# Side-chain swaps in a minibinder against ribonuclease VapC

How can a small protein grip a surface where greasy and charged side chains sit close together? This largely helical site on ribonuclease VapC, from unclassified Gammaproteobacteria, mixes valines and aromatic rings with aspartates and lysines. Covering nonpolar groups is generally favorable, but burying a charge without a partner is costly. All structures and outcomes here are computed, so real binding may differ.

The target sequence: MSAGFLLDTCAISEPTRTRPDAAVVAWLDQDHTAKQCYISVITVAEIQQGISRLGDVVRAGKLHTWLNNVMLPKFHGRTLDVDMDTAKLWGDMRGQAMRQGRPLTMVDSLLAATARTHGLTVVTRNVRDFETMGVEVFNPWESPR

The starting 71-residue binder: KAEILAIEYAPAYFGSGKKREYYVYGIAQVGDRVFYAVRKIDGVDEEKIKELAKEIEEELKEELEKAEKEE

A model of the two together, with the target as the first chain:
């Protein structure tokens, strides 16, 4: 078992959907699971970008209040910055991938580097996006691999 | 044009334990400025939610009045 979980944007955002997947929300809501879940500052940035792109003031306002009054407080102490070890690993991962002609996306590789540095399992709906990045992956929308 | 756009409540997730937390939120706008007010509550208590919604309404009305004077 890893030391915990690192949630990608789709996983942390599931509760904000009109019809959230009940199994995913239930998994996120378990006390023992929630205490083991971390987020990256880059995920916060992605959520803010989504809020700022919305034209509907009410929809943006709902997400704004959720981010600042629910998500960030619940993950206080479990929101990971990009430290030096992570930055070096991230650069190394991307540089090696470039040499192989298979460039990694910036956000996914940063999330994977963060997970590897902290011994965390990436929680995502898009397991294939992380397959070559040397990180354990869990998809709560489906049965465990 | 100052107005309150919504006052709603929603469940909070991420480890609510056996008693689900909720939050009551309001959204208001004047011109290009948007204002928010939020209150949190443990469990579902309709009377408390109504009280919190009223507090939010009052808070937002005060914010809108201030914003209108500044414009």
């Amino acid at each position: 078992m890893s030391a915990g979980f690192l949630l990608d944007t789709c996983a942390i955002s599931e509760p904000t959907r009109t019809r959230p997947d009940a199994a995913v929300v239930a998994w996120l809501d378990q006390d023992h699971t929630a205490k083991q879940c971390y987020i990256s500052v880059i995920t916060v940035a992605e959520i803010q970008q989504g809020i700022s792109r919305l034209g509907d003031v009410v929809r943006a306002g709902k997400l704004h209040t959720w981010l600042n009054n629910v998500m960030l407080p619940k993950f206080h102490g479990r929101t990971l910055d990009v430290d030096m070890d992570t930055a070096k690993l991230w650069g190394d991962m991307r540089g090696q991938a470039m040499r192989q002609g298979r460039p990694l996306t910036m956000v996914d590789s940063l999330l994977a580097a963060t997970a590897r540095t902290h011994g965390l399992t990436v929680v995502t709906r898009n397991v294939r996006d992380f397959e070559t990045m040397g990180v354990e992956v869990f998809n709560p929308w489906e049965s465990p691999r | 044009k100052a107005e309150i756009l919504a006052i709603e409540y929603a469940p909070a997730y991420f480890g609510s334990g056996k008693k689900r937390e909720y939050y009551v939120y309001g959204i208001a706008q004047v011109g290009d400025r948007v204002f928010y007010a939020v209150r949190k509550i443990d469990g579902v208590d309709e009377e408390k939610i109504k009280e919190l919604a009223k507090e939010i309404e009052e808070e937002l009305k005060e914010e809108l009045e201030k914003a209108e004077k500044e414009e």

The binder lays three strands across the target's helical stretch from Val57 to Val70, while a loop reaches toward the target's Asp29. Swaps are always in the binder, and the residues they contact belong to the target. Each mutant is compared with the parent sequence, the best design so far.

1. Relative to the parent sequence, Y13F with K40I strengthens the predicted association. Loop residue 13 sheds its hydroxyl, keeping the target's Pro15 but losing Val25 and Asp29. Ile40, like the lysine before it, only grazes Asn69. The binder's Ala6 gains Val58, but several other contacts disappear, so the gain has no clear structural explanation. Both swaps are carried forward.

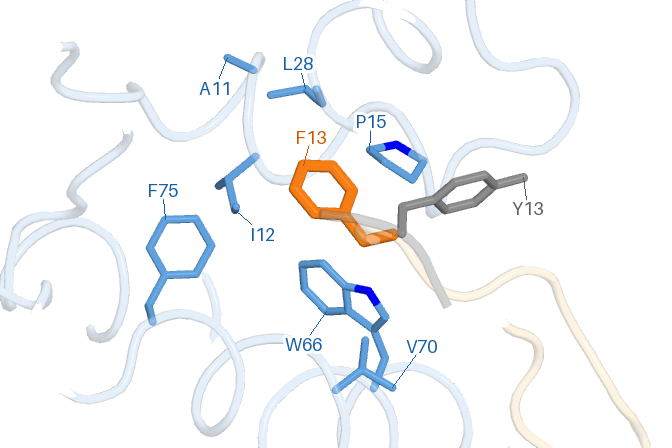
Y13F near the target's Pro15, Leu28 and Trp66, with the old side chain gray, the new one orange and target residues blue. The close-ups each come from a single predicted structure, whose polar contacts are dashed; some don't hold up in repeat predictions, and the text doesn't count them.

2. With F13P, V44F and E71Q, predicted binding weakens. Pro13 still meets the target's Pro15, and positions 44 and 71 make no lasting contact before or after. Proline may cover less surface or constrain the loop, though the contacts do not show this. The parent stays.

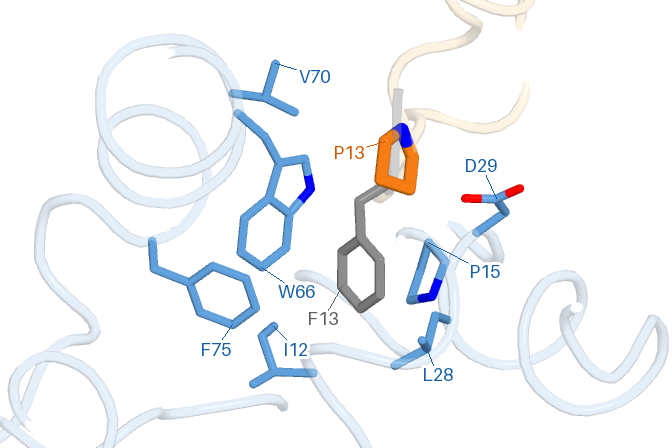
F13P near the target's Pro15, Leu28 and Trp66.

3. Under S16P, Y23E and I27V, the interface is expected to become much weaker, and the binder has no reliable placement. In the parent's second strand, Tyr23 lies against the target's Thr65, Trp66 and Val70 and hydrogen-bonds to the Lys62 backbone, while Ile27 covers Val58 and Gly61. Glutamate probably suits that nonpolar patch poorly. Proline also removes a backbone NH near Asp29.

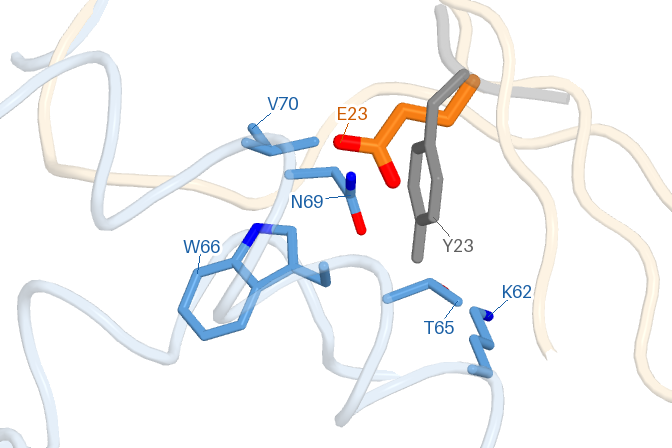
Y23E laid onto the parent's pose, near the target's Thr65, Trp66 and Val70.

4. Given F14N and Q29F, predicted binding drops sharply, leaving the pose uncertain. The parent's Phe14 nestles against the target's Ile12, Lys74 and Phe75, whereas its Gln29 only brushes Val57. Trading a packed ring for a small polar amide is the likelier cause.

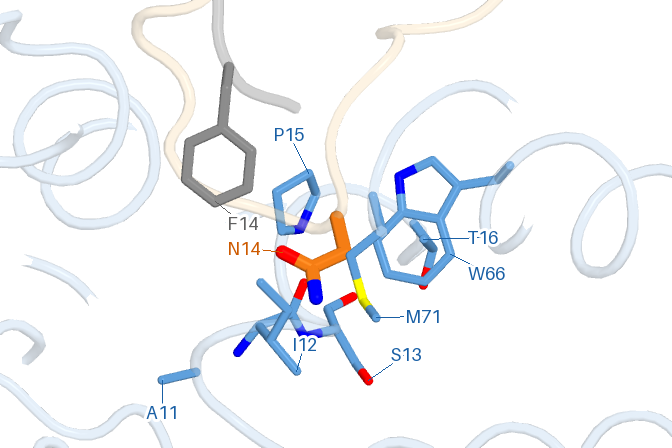
F14N laid onto the parent's pose, near the target's Ile12, Trp66 and Met71.

5. G17E with Y36Q greatly weakens the modelled association, and no dependable pose emerges. In the parent's third strand, Tyr36 spans the target's Gly61, His64 and Thr65, a surface glutamine may cover poorly. Glu17 could also be repelled by Asp29 and Asp31, which the glycine skims.

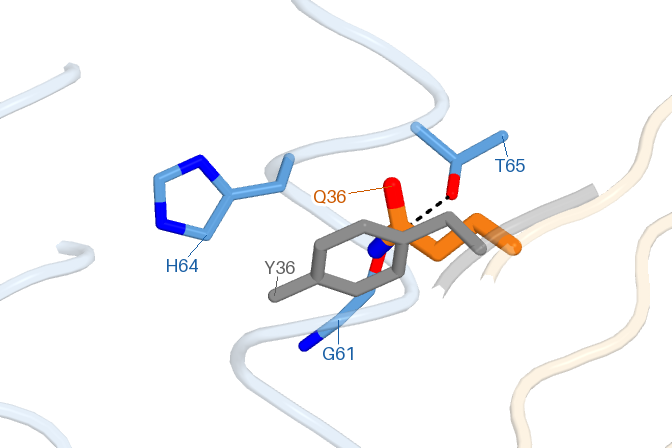
Y36Q near the target's Gly61, His64 and Thr65.

6. With A12I, K18G and A53K, predicted binding improves. Ala12 hardly reaches the target's Val70, but the larger, nonpolar Ile12 rests against it. Positions 18 and 53 make no steady contact either way. In the loop, Phe13 gains Pro20, Phe14 exchanges the target's Ile12 for Ala34, and Gly15 regains a backbone hydrogen bond with Asp29. Better loop packing plausibly helps, although no swap is tested alone. All three join the parent sequence.

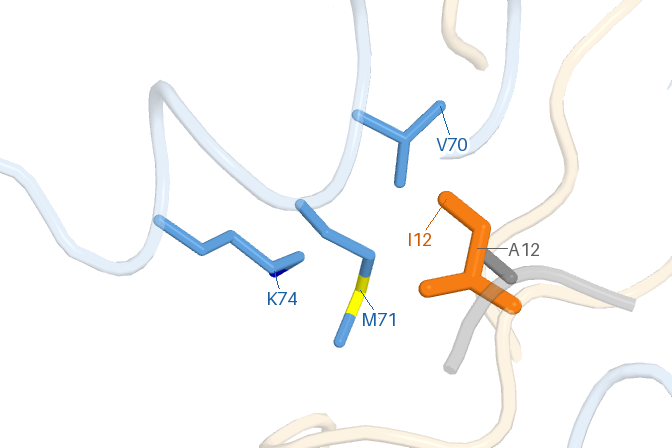
A12I near the target's Val70, Met71 and Lys74.

7. Under F13E, K19E and I27T, the predicted interface becomes far weaker, with no trustworthy pose. The parent's Phe13 now covers the target's Pro15, Pro20 and Val25, unlikely partners for a carboxylate. Glu19 replaces a lysine beside the acidic Asp29, and Thr27 brings a hydroxyl to the Val58 contact. Any could contribute.

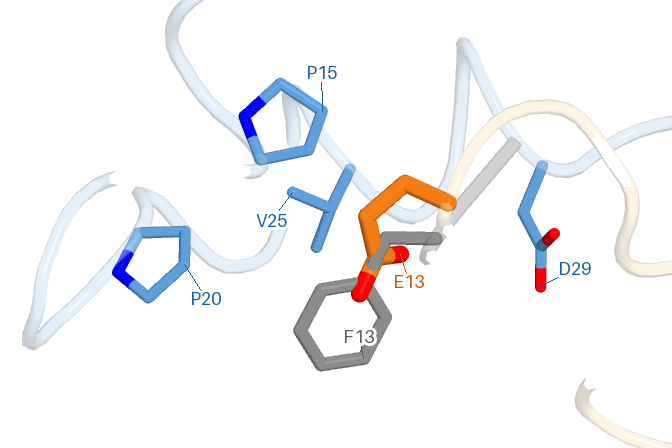
F13E laid onto the parent's pose, near the target's Pro15, Pro20 and Val25.

8. Given L5Y and Y25W, computed binding drops steeply. Leu5, in the first strand, touches the target's Val57 and Val58, but Tyr5 keeps only Val57. Trp25 adds Val58 and Gly61 to the tyrosine's partners, Lys62 and Thr65. Meanwhile the loop loses Pro20 and a hydrogen bond to Asp29, suggesting that the extra bulk shifts the binder.

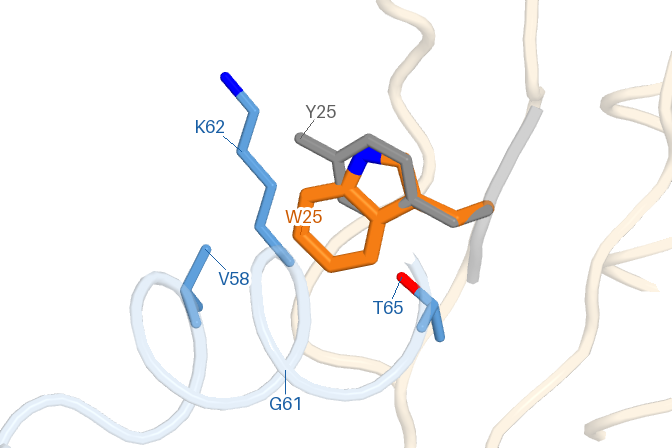
Y25W near the target's Val58, Gly61, Lys62 and Thr65.

9. Relative to the parent, K19Y with V38L greatly weakens the predicted association and leaves the placement unresolved. Val38 sits against the target's Thr65 and Asn69, while Lys19 only grazes Asp29. Leucine may fit less well and favors strands less than valine, but the lost positive charge could also matter.

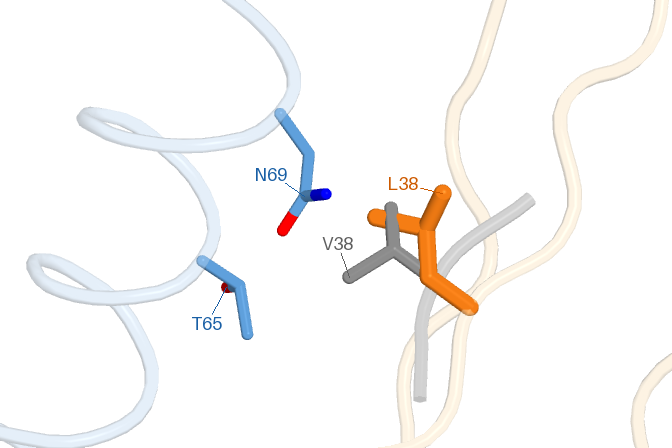
V38L near the target's Thr65 and Asn69.

10. With K19L, Y23K and Q29F, predicted binding weakens greatly, and the model finds no convincing pose. Lys19 and Gln29 are peripheral in the parent, but Tyr23 covers the target's Trp66 and Val70. Both charges have now been tried there in mutants that fare badly, hinting that the ring matters.

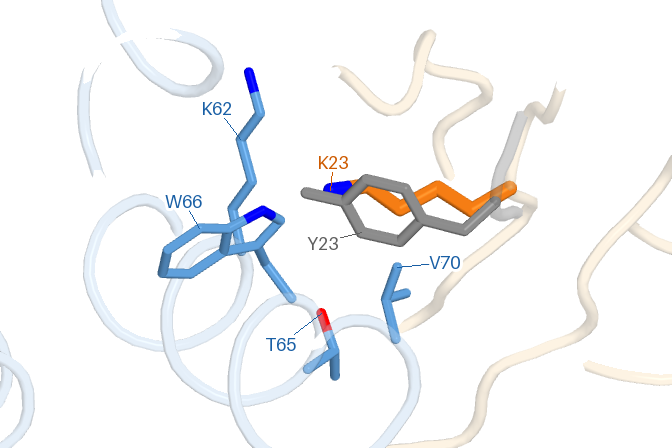
Y23K laid onto the parent's pose, near the target's Trp66 and Val70.

11. Under G15A, E21W and Q29L, the interface is expected to be much weaker, its geometry uncertain. The parent's Gly15 makes backbone hydrogen bonds with the target's Leu28 and Asp29, where even a methyl group might intrude. Trp21 cannot replace the salt bridge from Glu21 to Lys74, and Leu29 alters a marginal Val57 contact.

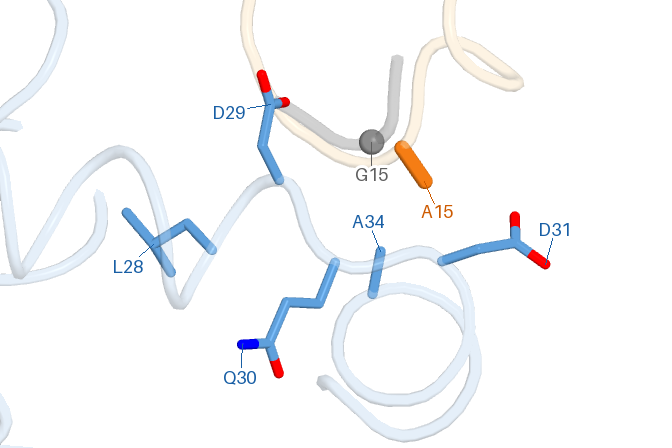
G15A near the target's Leu28, Asp29 and Asp31.

12. Given F13M and I27K, predicted binding falls sharply, without a reliable pose. Methionine is nonpolar but lacks the flat ring that meets the target's Pro15, Pro20 and Val25. Lysine brings charge to the spot where Ile27 covers Val58 and Gly61. Either could be responsible.

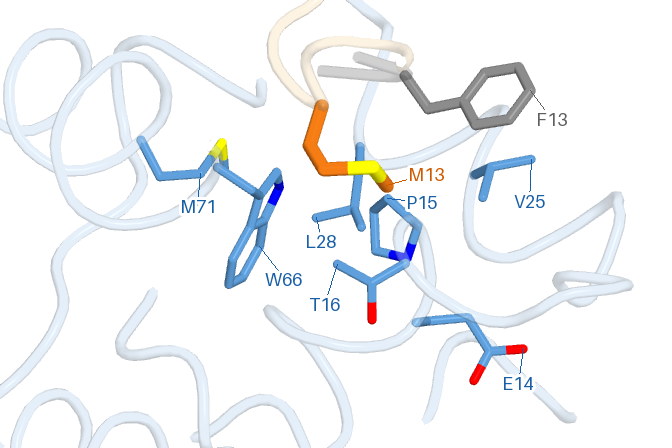
F13M laid onto the parent's pose, near the target's Pro15 and Val25.

13. I12M with Y25V greatly weakens the computed association, and the binder's position becomes doubtful. Flexible methionine replaces the isoleucine on the target's Val70. Valine is probably too short to reach Lys62 and Thr65 as Tyr25 does.

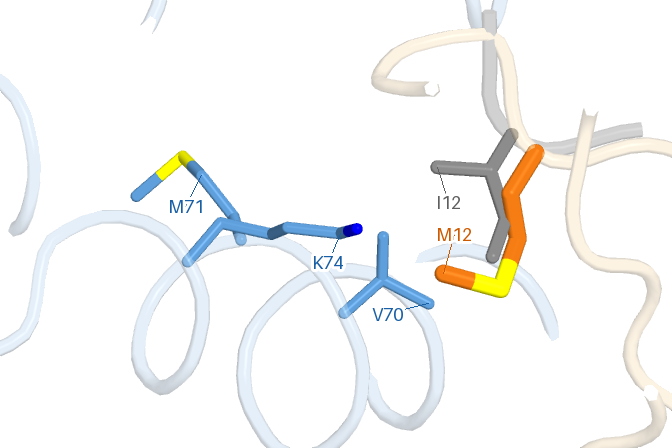
I12M near the target's Val70, Met71 and Lys74.

14. With I12E and Y25I, predicted binding weakens greatly, again with no settled pose. Glutamate offers a charge to the target's nonpolar Val70, and isoleucine removes the ring from Lys62 and Thr65. Because the same two positions change together again, their effects remain entangled.

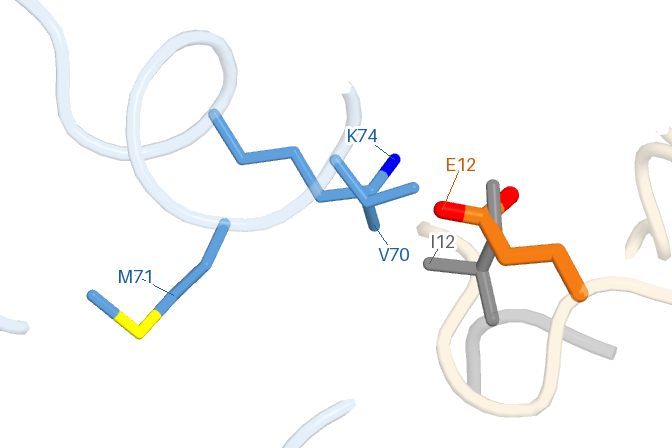
I12E near the target's Val70, Met71 and Lys74.

15. Under F13Y and F14R, the modelled interface becomes far weaker. Tyr13 keeps the target's Pro15 and Val25 but loses Pro20. Arg14 retains the backbone hydrogen bond to Asp29 but gives up all of Phe14's packing against Leu28, Ala34, Met71, Lys74 and Phe75. The binder's Gly15 and Ser16 also lose hydrogen bonds. As with mutant 4, the inference is that Phe14 anchors the loop.

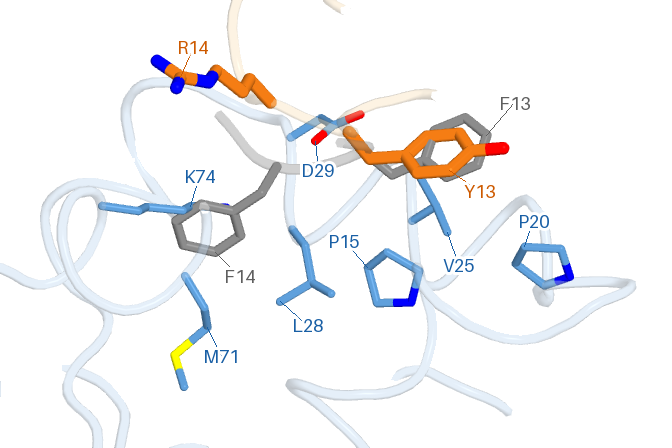
F13Y and F14R near the target's Pro15, Val25, Leu28 and Met71.

16. Given L5H, Y23R and I27A, predicted binding drops steeply, and no pose is dependable. All three replace side chains covering nonpolar target surface: Leu5 on Val57 and Val58, Tyr23 on Trp66 and Val70, and Ile27 on Val58 and Gly61. Polar, charged or smaller substitutes probably cover it less well.

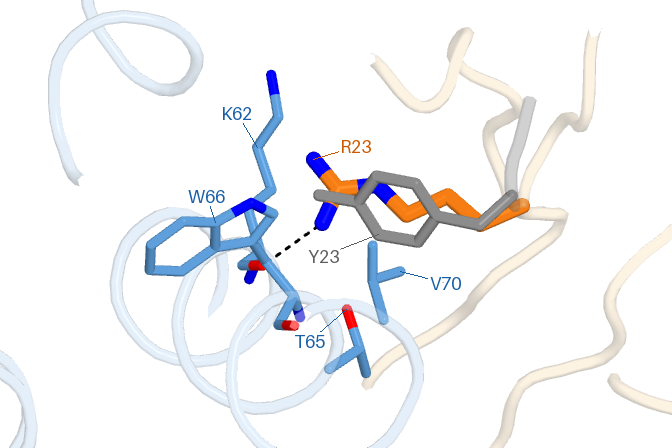
Y23R near the target's Trp66 and Val70.

17. Relative to the parent, A6K with I27Y greatly weakens the predicted association. Lys6 loses the alanine's contact with the target's Val58. Tyr27 keeps Val58 and Gly61, adding Val57 and a hydrogen bond to the Val58 backbone. Yet the binder's Phe13 loses Pro20 and its Tyr36 loses Gly61, so local gains may come at the expense of overall fit.

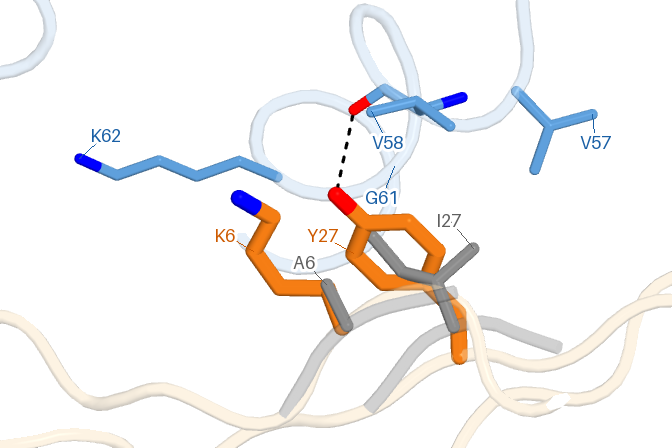
I27Y and A6K near the target's Val57, Val58 and Gly61.

18. With A10W and Y25H, predicted binding holds about steady. Trp10 leans on the target's Lys62, which alanine scarcely reaches. His25 preserves the tyrosine's packing on Lys62 and Thr65 and adds a hydrogen bond to Thr65. The loop loses Pro20 and some hydrogen bonds to Asp29, perhaps offsetting these gains. The parent stays.

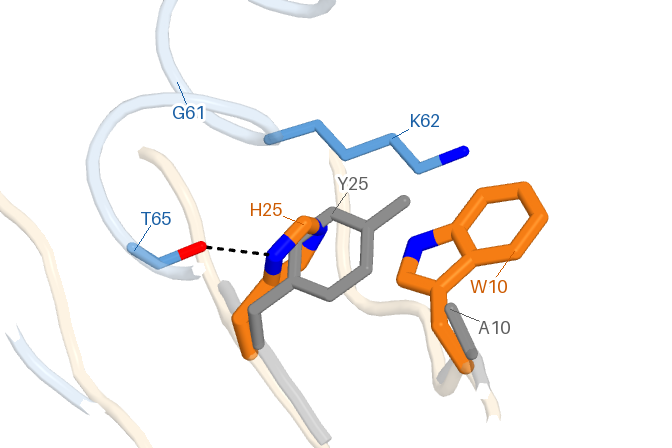
Y25H and A10W near the target's Gly61, Lys62 and Thr65.

19. Under L5R, K19Q and Y36W, the interface is expected to become much weaker. Arg5 only skims the target's Val57 and Val58, and Gln19 loses the lysine's faint contact with Asp29. Trp36 keeps Gly61, His64 and Thr65. The binder's Gln29 gains Val57 and its Phe14 gains the target's Ile12, but the loop loses Pro20, Ala34 and Met71. Poorer packing at position 5 and in the loop may be responsible.

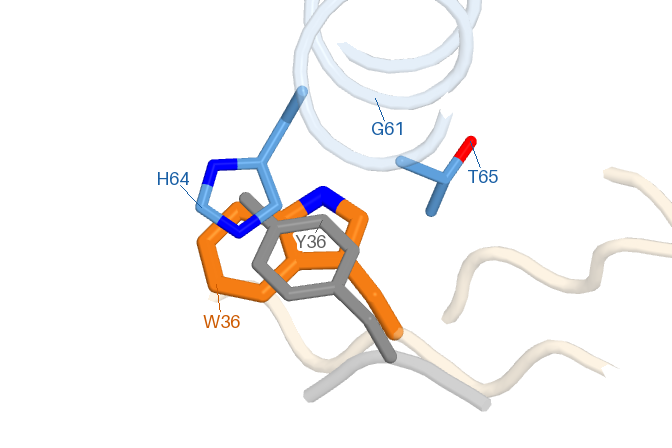
Y36W near the target's Gly61, His64 and Thr65.

The best design overall is mutant 6, carrying A12I, Y13F, K18G, K40I and A53K. It is predicted to bind far better than the start, and its modelled interface is confident.

The final sequence: KAEILAIEYAPIFFGSGGKREYYVYGIAQVGDRVFYAVRIIDGVDEEKIKELKKEIEEELKEELEKAEKEE

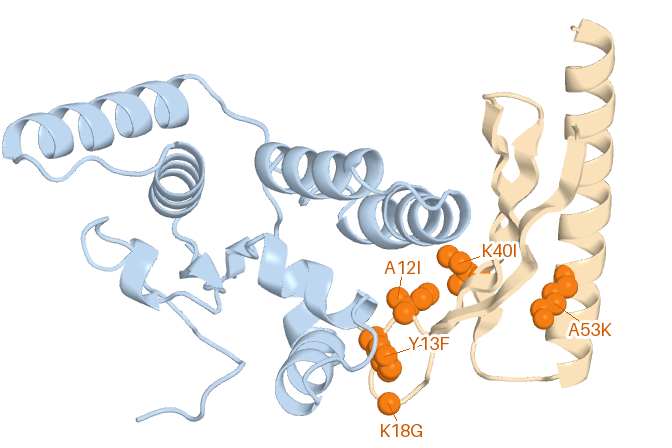
The final complex, with the target pale blue, the binder pale orange and side chains that differ from the start as orange spheres.

What does this target want? Every mutant combines swaps, so preferences at single positions are inferences. In the binder's loop, the predictions favor a branched nonpolar residue at 12 against the target's Val70, phenylalanine at 13 against Pro15, Pro20 and Val25, and phenylalanine at 14 among Leu28, Met71 and Phe75. Gly15, Ser16 and Gly17 follow, offering hydrogen bonds to Asp29.

On the strands, the predictions favor aliphatic Leu5, Ala6, Ile27 and Val34 around the target's Val57 and Val58, Tyr23 over Trp66 and Val70, and Tyr36 and Val38 around Thr65. Position 25 appears to suit a single ring, tyrosine or perhaps histidine, and Glu21 supplies a salt bridge to Lys74. They disfavor charges on the nonpolar patches, loss of the packed rings, and bulkier strand residues that add local contacts while the loop loses its own.